# A nanobody against a bacterial DNA repair methyltransferase

The target is a bacterial methylated-DNA--[protein]-cysteine S-methyltransferase, or possibly one domain of it. The site combines a helix near the N-terminus, neighbouring helix and loop residues, and the C-terminal tail.

Target sequence: MKNTPKTNFQSTVYAVVSSIPKGCVATYGQVAALAGRPGAARAVGTCMSSNKDTKTVPCHRVVASNGTLAGYAYGEGLSTKKKLLQKEGVSFKLNGTTVDLAVSQWKPKGR

Starting nanobody sequence: QVQLQESGGGLVQAGGSLRLSCAASGNISSLPFMGWYRQAPGKEREFVAAINSDGNTVYADSVKGRFTISRDNAKNTVYLQMNSLKPEDTAVYYCASGFLKYWGQGTQVTVSS

The predicted pose of the binder on its target:
Amino acid sequence: MKNTPKTNFQSTVYAVVSSIPKGCVATYGQVAALAGRPGAARAVGTCMSSNKDTKTVPCHRVVASNGTLAGYAYGEGLSTKKKLLQKEGVSFKLNGTTVDLAVSQWKPKGR
Amino acid sequence: QVQLQESGGGLVQAGGSLRLSCAASGNISSLPFMGWYRQAPGKEREFVAAINSDGNTVYADSVKGRFTISRDNAKNTVYLQMNSLKPEDTAVYYCASGFLKYWGQGTQVTVSS
Repeated sequence: MKNTPKTNFQSTVYAVVSSIPKGCVATYGQVAALAGRPGAARAVGTCMSSNKDTKTVPCHRVVASNGTLAGYAYGEGLSTKKKLLQKEGVSFKLNGTTVDLAVSQWKPKGR
Repeated sequence: QVQLQESGGGLVQAGGSLRLSCAASGNISSLPFMGWYRQAPGKEREFVAAINSDGNTVYADSVKGRFTISRDNAKNTVYLQMNSLKPEDTAVYYCASGFLKYWGQGTQVTVSS
């Protein structure tokens, strides 16, 4: 199976991110691996900043490997991202700014 | 395990329509997404469309407005309705699932000008 071009990677990333359930998060590296390019976490970040359809592609559900909220292009940035995740039932560690990945990280079947 | 079987390909004139089907063995609603990719001769396989378990869809820019992906969970089948076909849509179309783990054999779509 041949690797997809960068344009195809972006579309596959959006399809993967669209599959993250409400109440769960995925890391940038996890999304990259599920989209067929392990190690491409930075490219996933670029795809998230370019996303114009947050209803279909919930980019707020993508976080750094240590659970920190690395960025968000909408509303008031990270405070908006945190509010969305809390509203969806995502668990945060005691510091109030880091997602508890042990509790809230998406564990998709089939991979 | 998941097995995927495509059907519905064929020869069609430009401007015409085709509907592809992908039948899955197993419960398709338990998979995060099902998708269509295509590969033209001498080109890399490219993303076409995907549908997740909640029914959300993602499309390649080149097919938006012309192609519609849908699914029937009772039949474990995903469909690709292809309208306003162009010669550049000519390719083998592959169904994929399990985050690119499972692939069908492909079905040929040929669009004549």

All structures here are computed, and each verdict on binding comes from a prediction about the interface, with nothing measured. Numbering is sequential along each chain and follows no antibody scheme. Each mutant makes one swap in the template, the best binder so far.

## The CDR1 loop

Could S30E in CDR1 cost the binder some grip?

Prediction: No, the grip stays about the same. Ser30 has no steady partner, whereas Glu30 rests against target Lys109 and hydrogen-bonds to the backbone of target Gly110. Binder Pro32 loses contact with target Trp106, perhaps cancelling the gain. The template is unchanged.

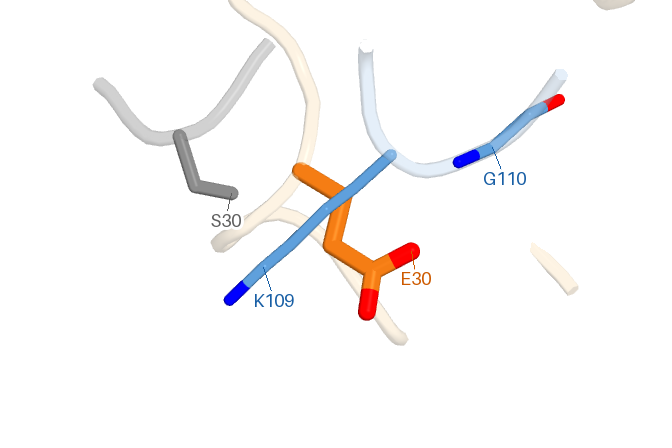
S30E by target Lys109 and Gly110 (blue), old side chain gray and new orange, with the old binder laid onto the new pose. Dashes in these pictures mark polar contacts in a single prediction; only those that persist from model to model count as bonds in the text.

Would I regret ordering P32L in CDR1?

Prediction: Probably; binding gets worse. Pro32 makes a backbone hydrogen bond to target Ser19 and leans on target Trp106. The leucine mutant cannot be placed reliably, possibly because room is limited. Proline stays.

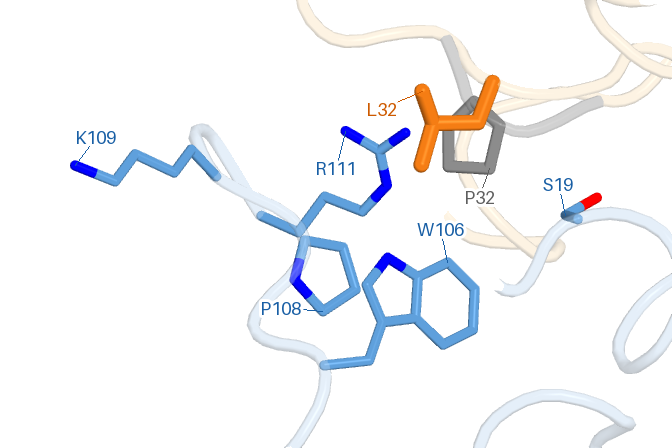
P32L with target Ser19, Trp106 and Pro108.

## The phenylalanines of CDR1 and CDR3

Does F33G in CDR1 hurt binding?

Prediction: Yes, badly. Phe33 only grazes target Ala15, Val16 and Ser19, yet without it no dependable arrangement emerges. The ring may support the binder's own loop.

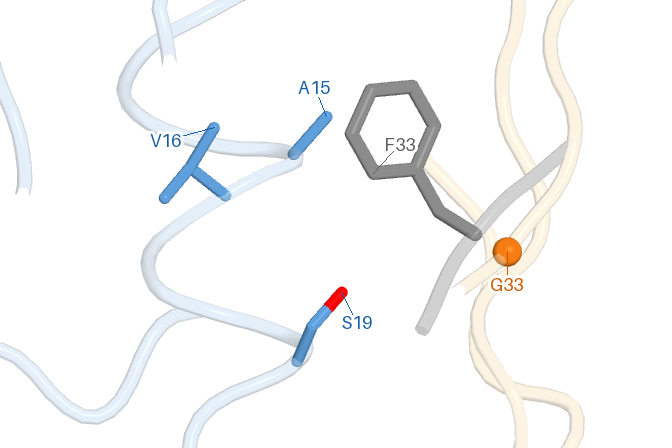
F33G laid onto the earlier pose, with target Ala15, Val16 and Ser19.

Does F99V in CDR3 leave the binder gripping the target better or worse than the template?

Prediction: Far worse. Phe99 nestles among target Val16, Leu34, Trp106, Pro108 and Arg111, with a backbone hydrogen bond to that arginine. The mutant's placement is uncertain; valine is probably too short for this largely hydrophobic patch.

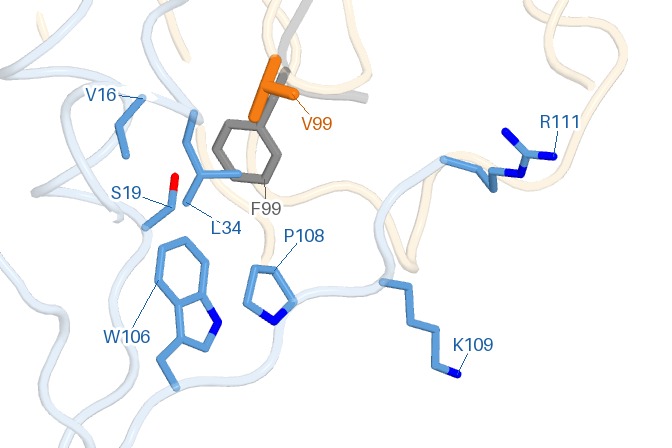
F99V with target Val16, Leu34 and Trp106.

Could F33V weaken the binder's hold?

Prediction: Yes, the hold loosens sharply. The ring's light contacts with target Ala15, Val16 and Ser19 give way to an unreliable model, suggesting that hydrophobicity alone is insufficient here.

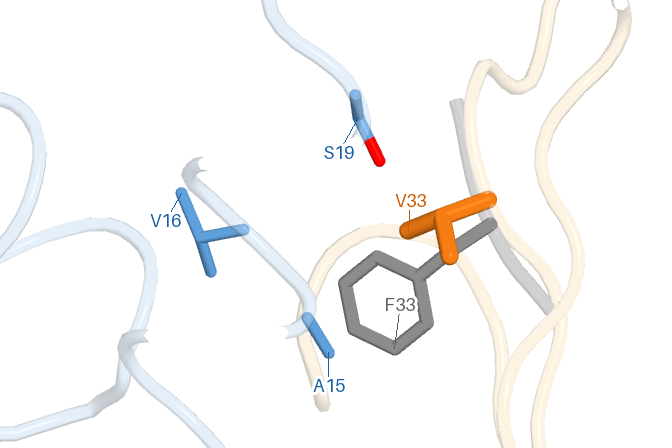
F33V with target Ala15, Val16 and Ser19.

Is F99L a swap I'd regret?

Prediction: Probably; binding gets much worse. Leucine is hydrophobic but cannot offer a flat ring to target Val16, Leu34 and Trp106, which may be why no convincing complex appears. The template keeps both phenylalanines.

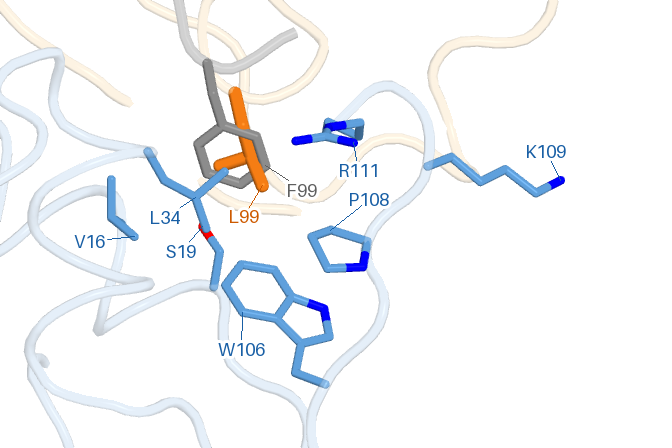
F99L with target Val16, Leu34 and Trp106.

## CDR2 and CDR1 at the edges of the site

Does T57A in CDR2 hurt binding?

Prediction: No, it helps. Threonine and alanine both merely brush target Thr56, so the contacts do not explain the gain. Ala57 enters the template.

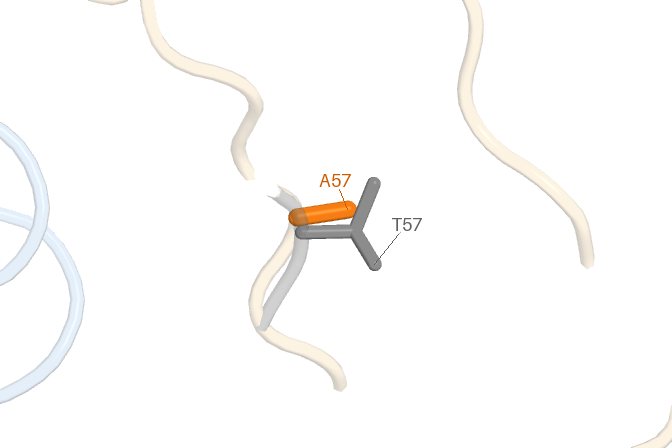
T57A, with no target residue near enough to draw.

Is binding better or worse with P32G in CDR1?

Prediction: Better. In this template Pro32 only skims target Ser19, Trp106 and Lys109, and Gly32 skims just the serine. Binder Phe47 gains packing against target Asn8, while binder Phe47 and Val58 lose it at target Ala15, as binder Asn52 does at target Ser19. Glycine's flexibility may let the binder settle differently. Gly32 is carried forward.

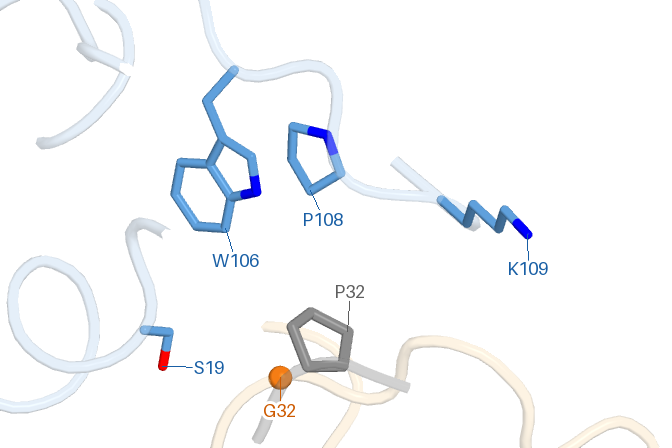
P32G with target Ser19, Trp106 and Lys109.

## CDR3 and CDR1 along the helix

Could F99R in CDR3 cost some grip?

Prediction: Yes, a great deal. Phe99 sits against target Val16, Ser19, Leu34, Trp106, Pro108 and Arg111, while the mutant has no trustworthy placement. A positive charge probably suits neither the greasy patch nor the target's arginine.

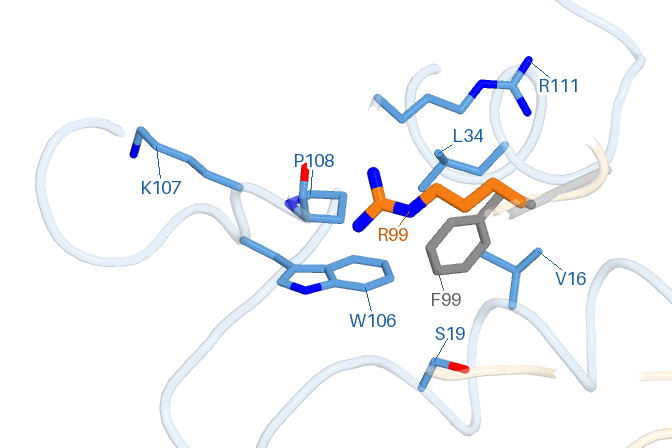
F99R laid onto the earlier pose, with target Val16, Leu34, Trp106 and Arg111.

Would I be sorry to order L100N in CDR3?

Prediction: Probably; binding falls steeply. Leu100 presses against target Thr12, which the polar Asn100 hardly reaches. Binder Ser30 also leaves target Lys109, and binder Lys64 approaches the like-charged target Lys6. Lost packing and repulsion may both contribute.

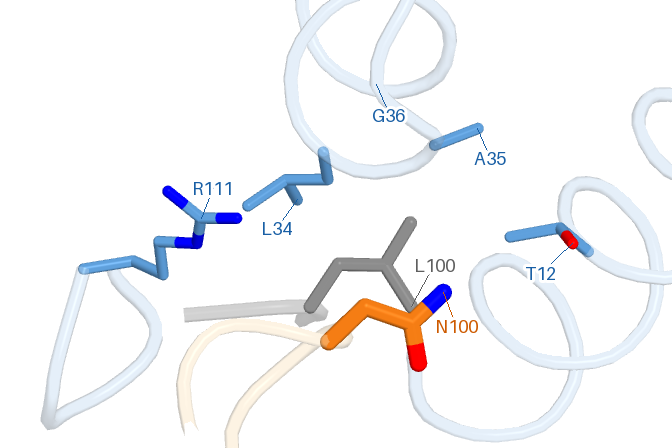
L100N with target Thr12, Leu34 and Ala35.

Does G32A in CDR1 harm binding?

Prediction: Yes, severely. Either residue only grazes target Ser19, but the packing changes that accompanied glycine at binder Phe47, Asn52 and Val58 reverse, and binder Phe33 loses target Val16. Even a methyl group may restrict how this loop sits. The template is unchanged.

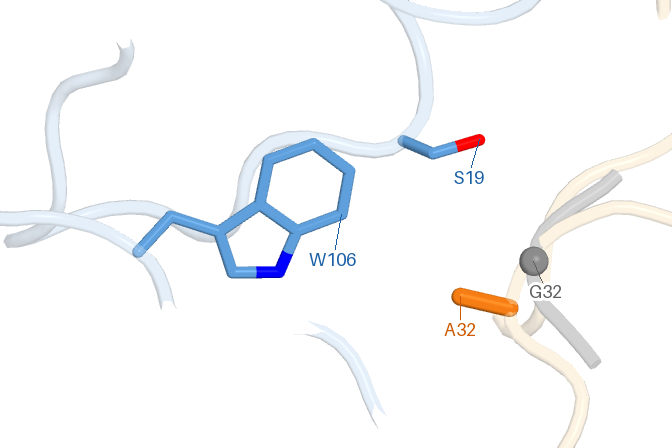
G32A with target Ser19 and Trp106.

## The CDR2 face

Does A50G in CDR2 leave the binder holding the target more or less tightly than the template?

Prediction: Far less tightly. Ala50 lightly touches target Ala15; Gly50 has no steady partner, and the binder shifts. Its Phe33 meets target Ser18 and its Asn52 hydrogen-bonds to the backbones of target Lys55 and Thr56. However, binder Tyr37 loses its hydrogen bond to target Thr12, and binder Ser30 and Phe33 leave target Lys109 and Val16, respectively. The methyl may help seat the binder, and it stays.

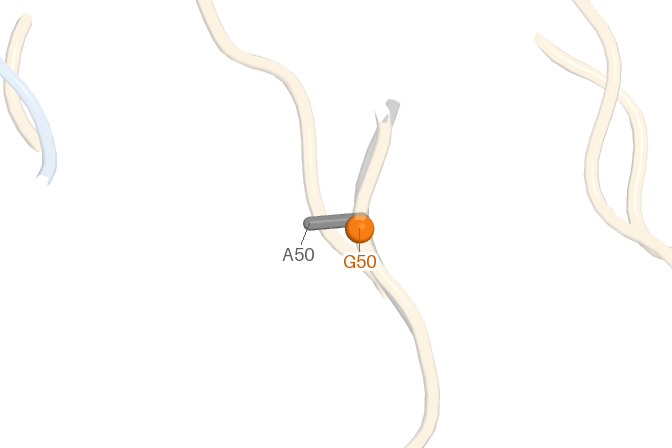
A50G, with the old binder laid onto the new pose and no target residue near enough to draw.

Could V58P in CDR2 loosen the grip?

Prediction: Yes, greatly. Val58 lies against target Tyr14, whereas Pro58 meets target Ala15, and binder Phe47 loses packing at target Asn8. Trading a broad ring for a methyl as partner probably buries less surface, and proline may strain the backbone. Valine stays.

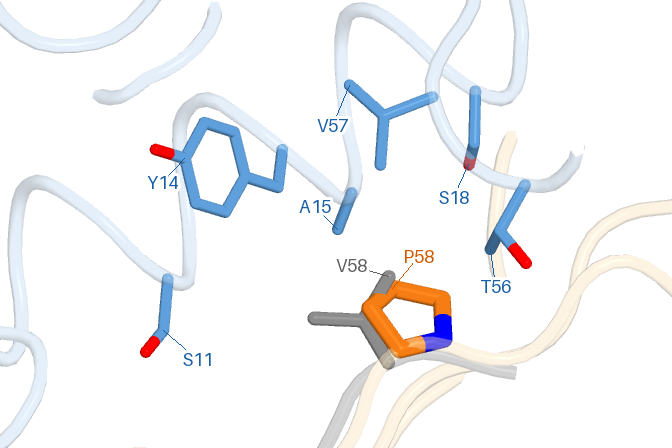
V58P with target Tyr14 and Ala15.

## CDR3 and CDR1 between helix and tail

Is G98H in CDR3 an order I'd regret?

Prediction: Probably; binding gets worse. A faint contact with target Arg111 becomes a faint one with target Gly110, which explains little. The template keeps Gly98.

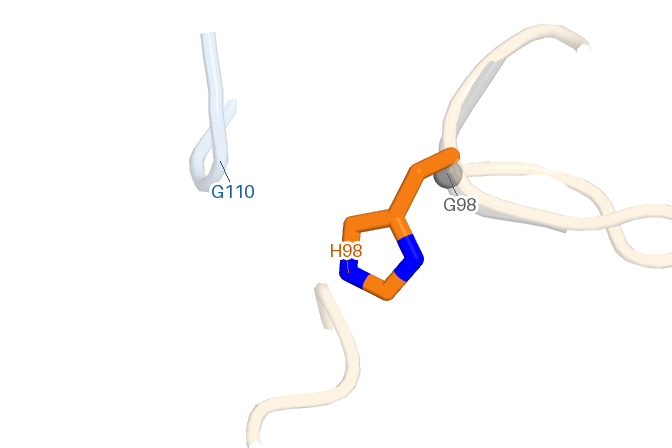
G98H with target Gly110.

Does L100I in CDR3 hurt binding?

Prediction: Yes, a lot. Leu100 covers target Thr12, but Ile100 turns to target Ala35 and Gly36. Binder Phe47 trades packing at target Asn8 for Ala15, and binder Ser30 loses target Lys109. Leucine and isoleucine are isomers, so shape seems to matter. Leucine stays.

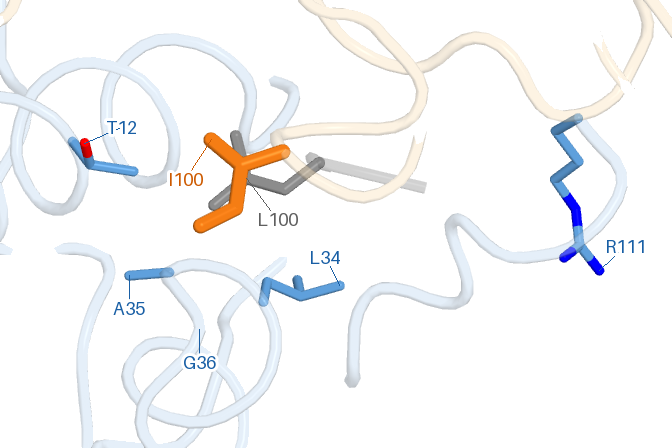
L100I with target Thr12, Ala35 and Gly36.

On the template carrying Gly32 and Ala57, does S30E in CDR1 leave the binder gripping the target better or worse?

Prediction: Better. Ser30 here touches target Lys109; Glu30 instead lies against target Gly110, whose backbone gains a hydrogen bond from binder Lys101. An acid may suit this basic tail, though its earlier neutral result suggests that the benefit depends on the surrounding design. Glu30 joins the template.

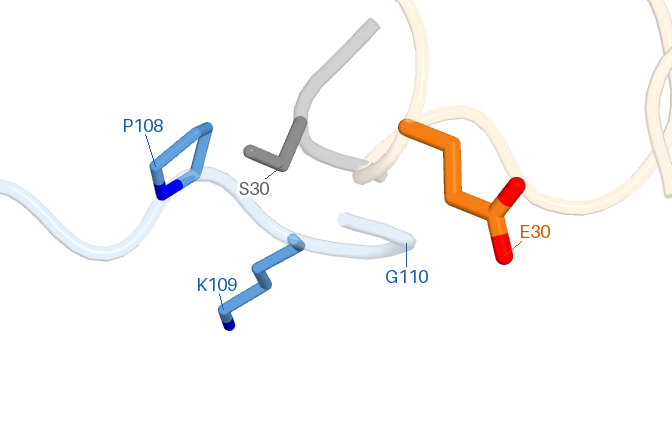
S30E with target Pro108, Lys109 and Gly110.

Could F33H in CDR1 cost the binder some hold?

Prediction: Yes, the hold loosens. His33 keeps the phenylalanine's contacts with target Ala15 and Val16 and adds a hydrogen bond to target Ser19, while binder Phe47 gains target Ala15. The new bond may not repay the cost of stripping water from a polar ring. Phe33 stays.

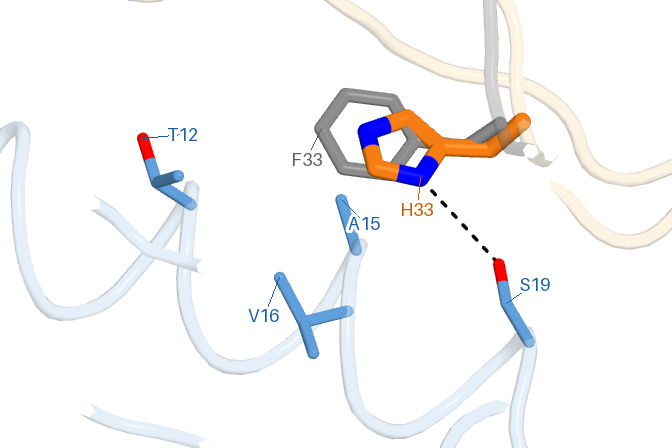
F33H with target Ala15, Val16 and Ser19.

Would I regret F99M in CDR3?

Prediction: Probably; binding gets far worse. Met99 retains packing with target Val16, Leu34 and Trp106 and the backbone hydrogen bond to target Arg111, but loses target Ser19. Binder Phe47 also leaves target Thr12. A flexible chain probably fills this patch less well than a rigid ring, and the swap is dropped.

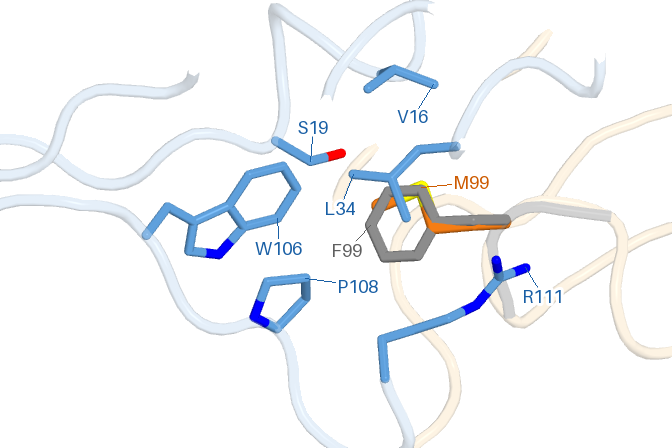
F99M with target Val16, Ser19, Leu34 and Trp106.

## The whole interface

The best design carries S30E, P32G and T57A. It is predicted to bind far better than the start, with a confidently modelled interface.

Final sequence: QVQLQESGGGLVQAGGSLRLSCAASGNISELGFMGWYRQAPGKEREFVAAINSDGNAVYADSVKGRFTISRDNAKNTVYLQMNSLKPEDTAVYYCASGFLKYWGQGTQVTVSS

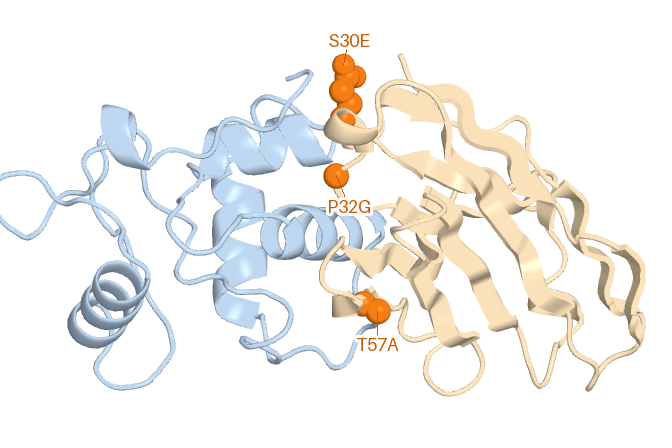
The final complex, target pale blue and binder pale orange, with the side chains changed by S30E, P32G and T57A as orange spheres.

The predictions favor a binder that covers the target's helix with well-fitted hydrophobic side chains: Phe99 at target Val16, Leu34 and Trp106, Phe33 at target Ala15 and Val16, Leu100 at target Thr12, and Val58 at target Tyr14. Binder Tyr37, Arg45, Phe47 and Asn52 add modelled hydrogen bonds, though no swap tests them.

Around that core, the predictions favor glycine at binder positions 32 and 98, alanine at 50 and 57 and, in that setting, glutamate at 30 beside the target's tail. They disfavor aliphatic or charged replacements for Phe99, small or polar ones for Phe33, asparagine or isoleucine at 100, proline at 58, and removing the methyl of Ala50.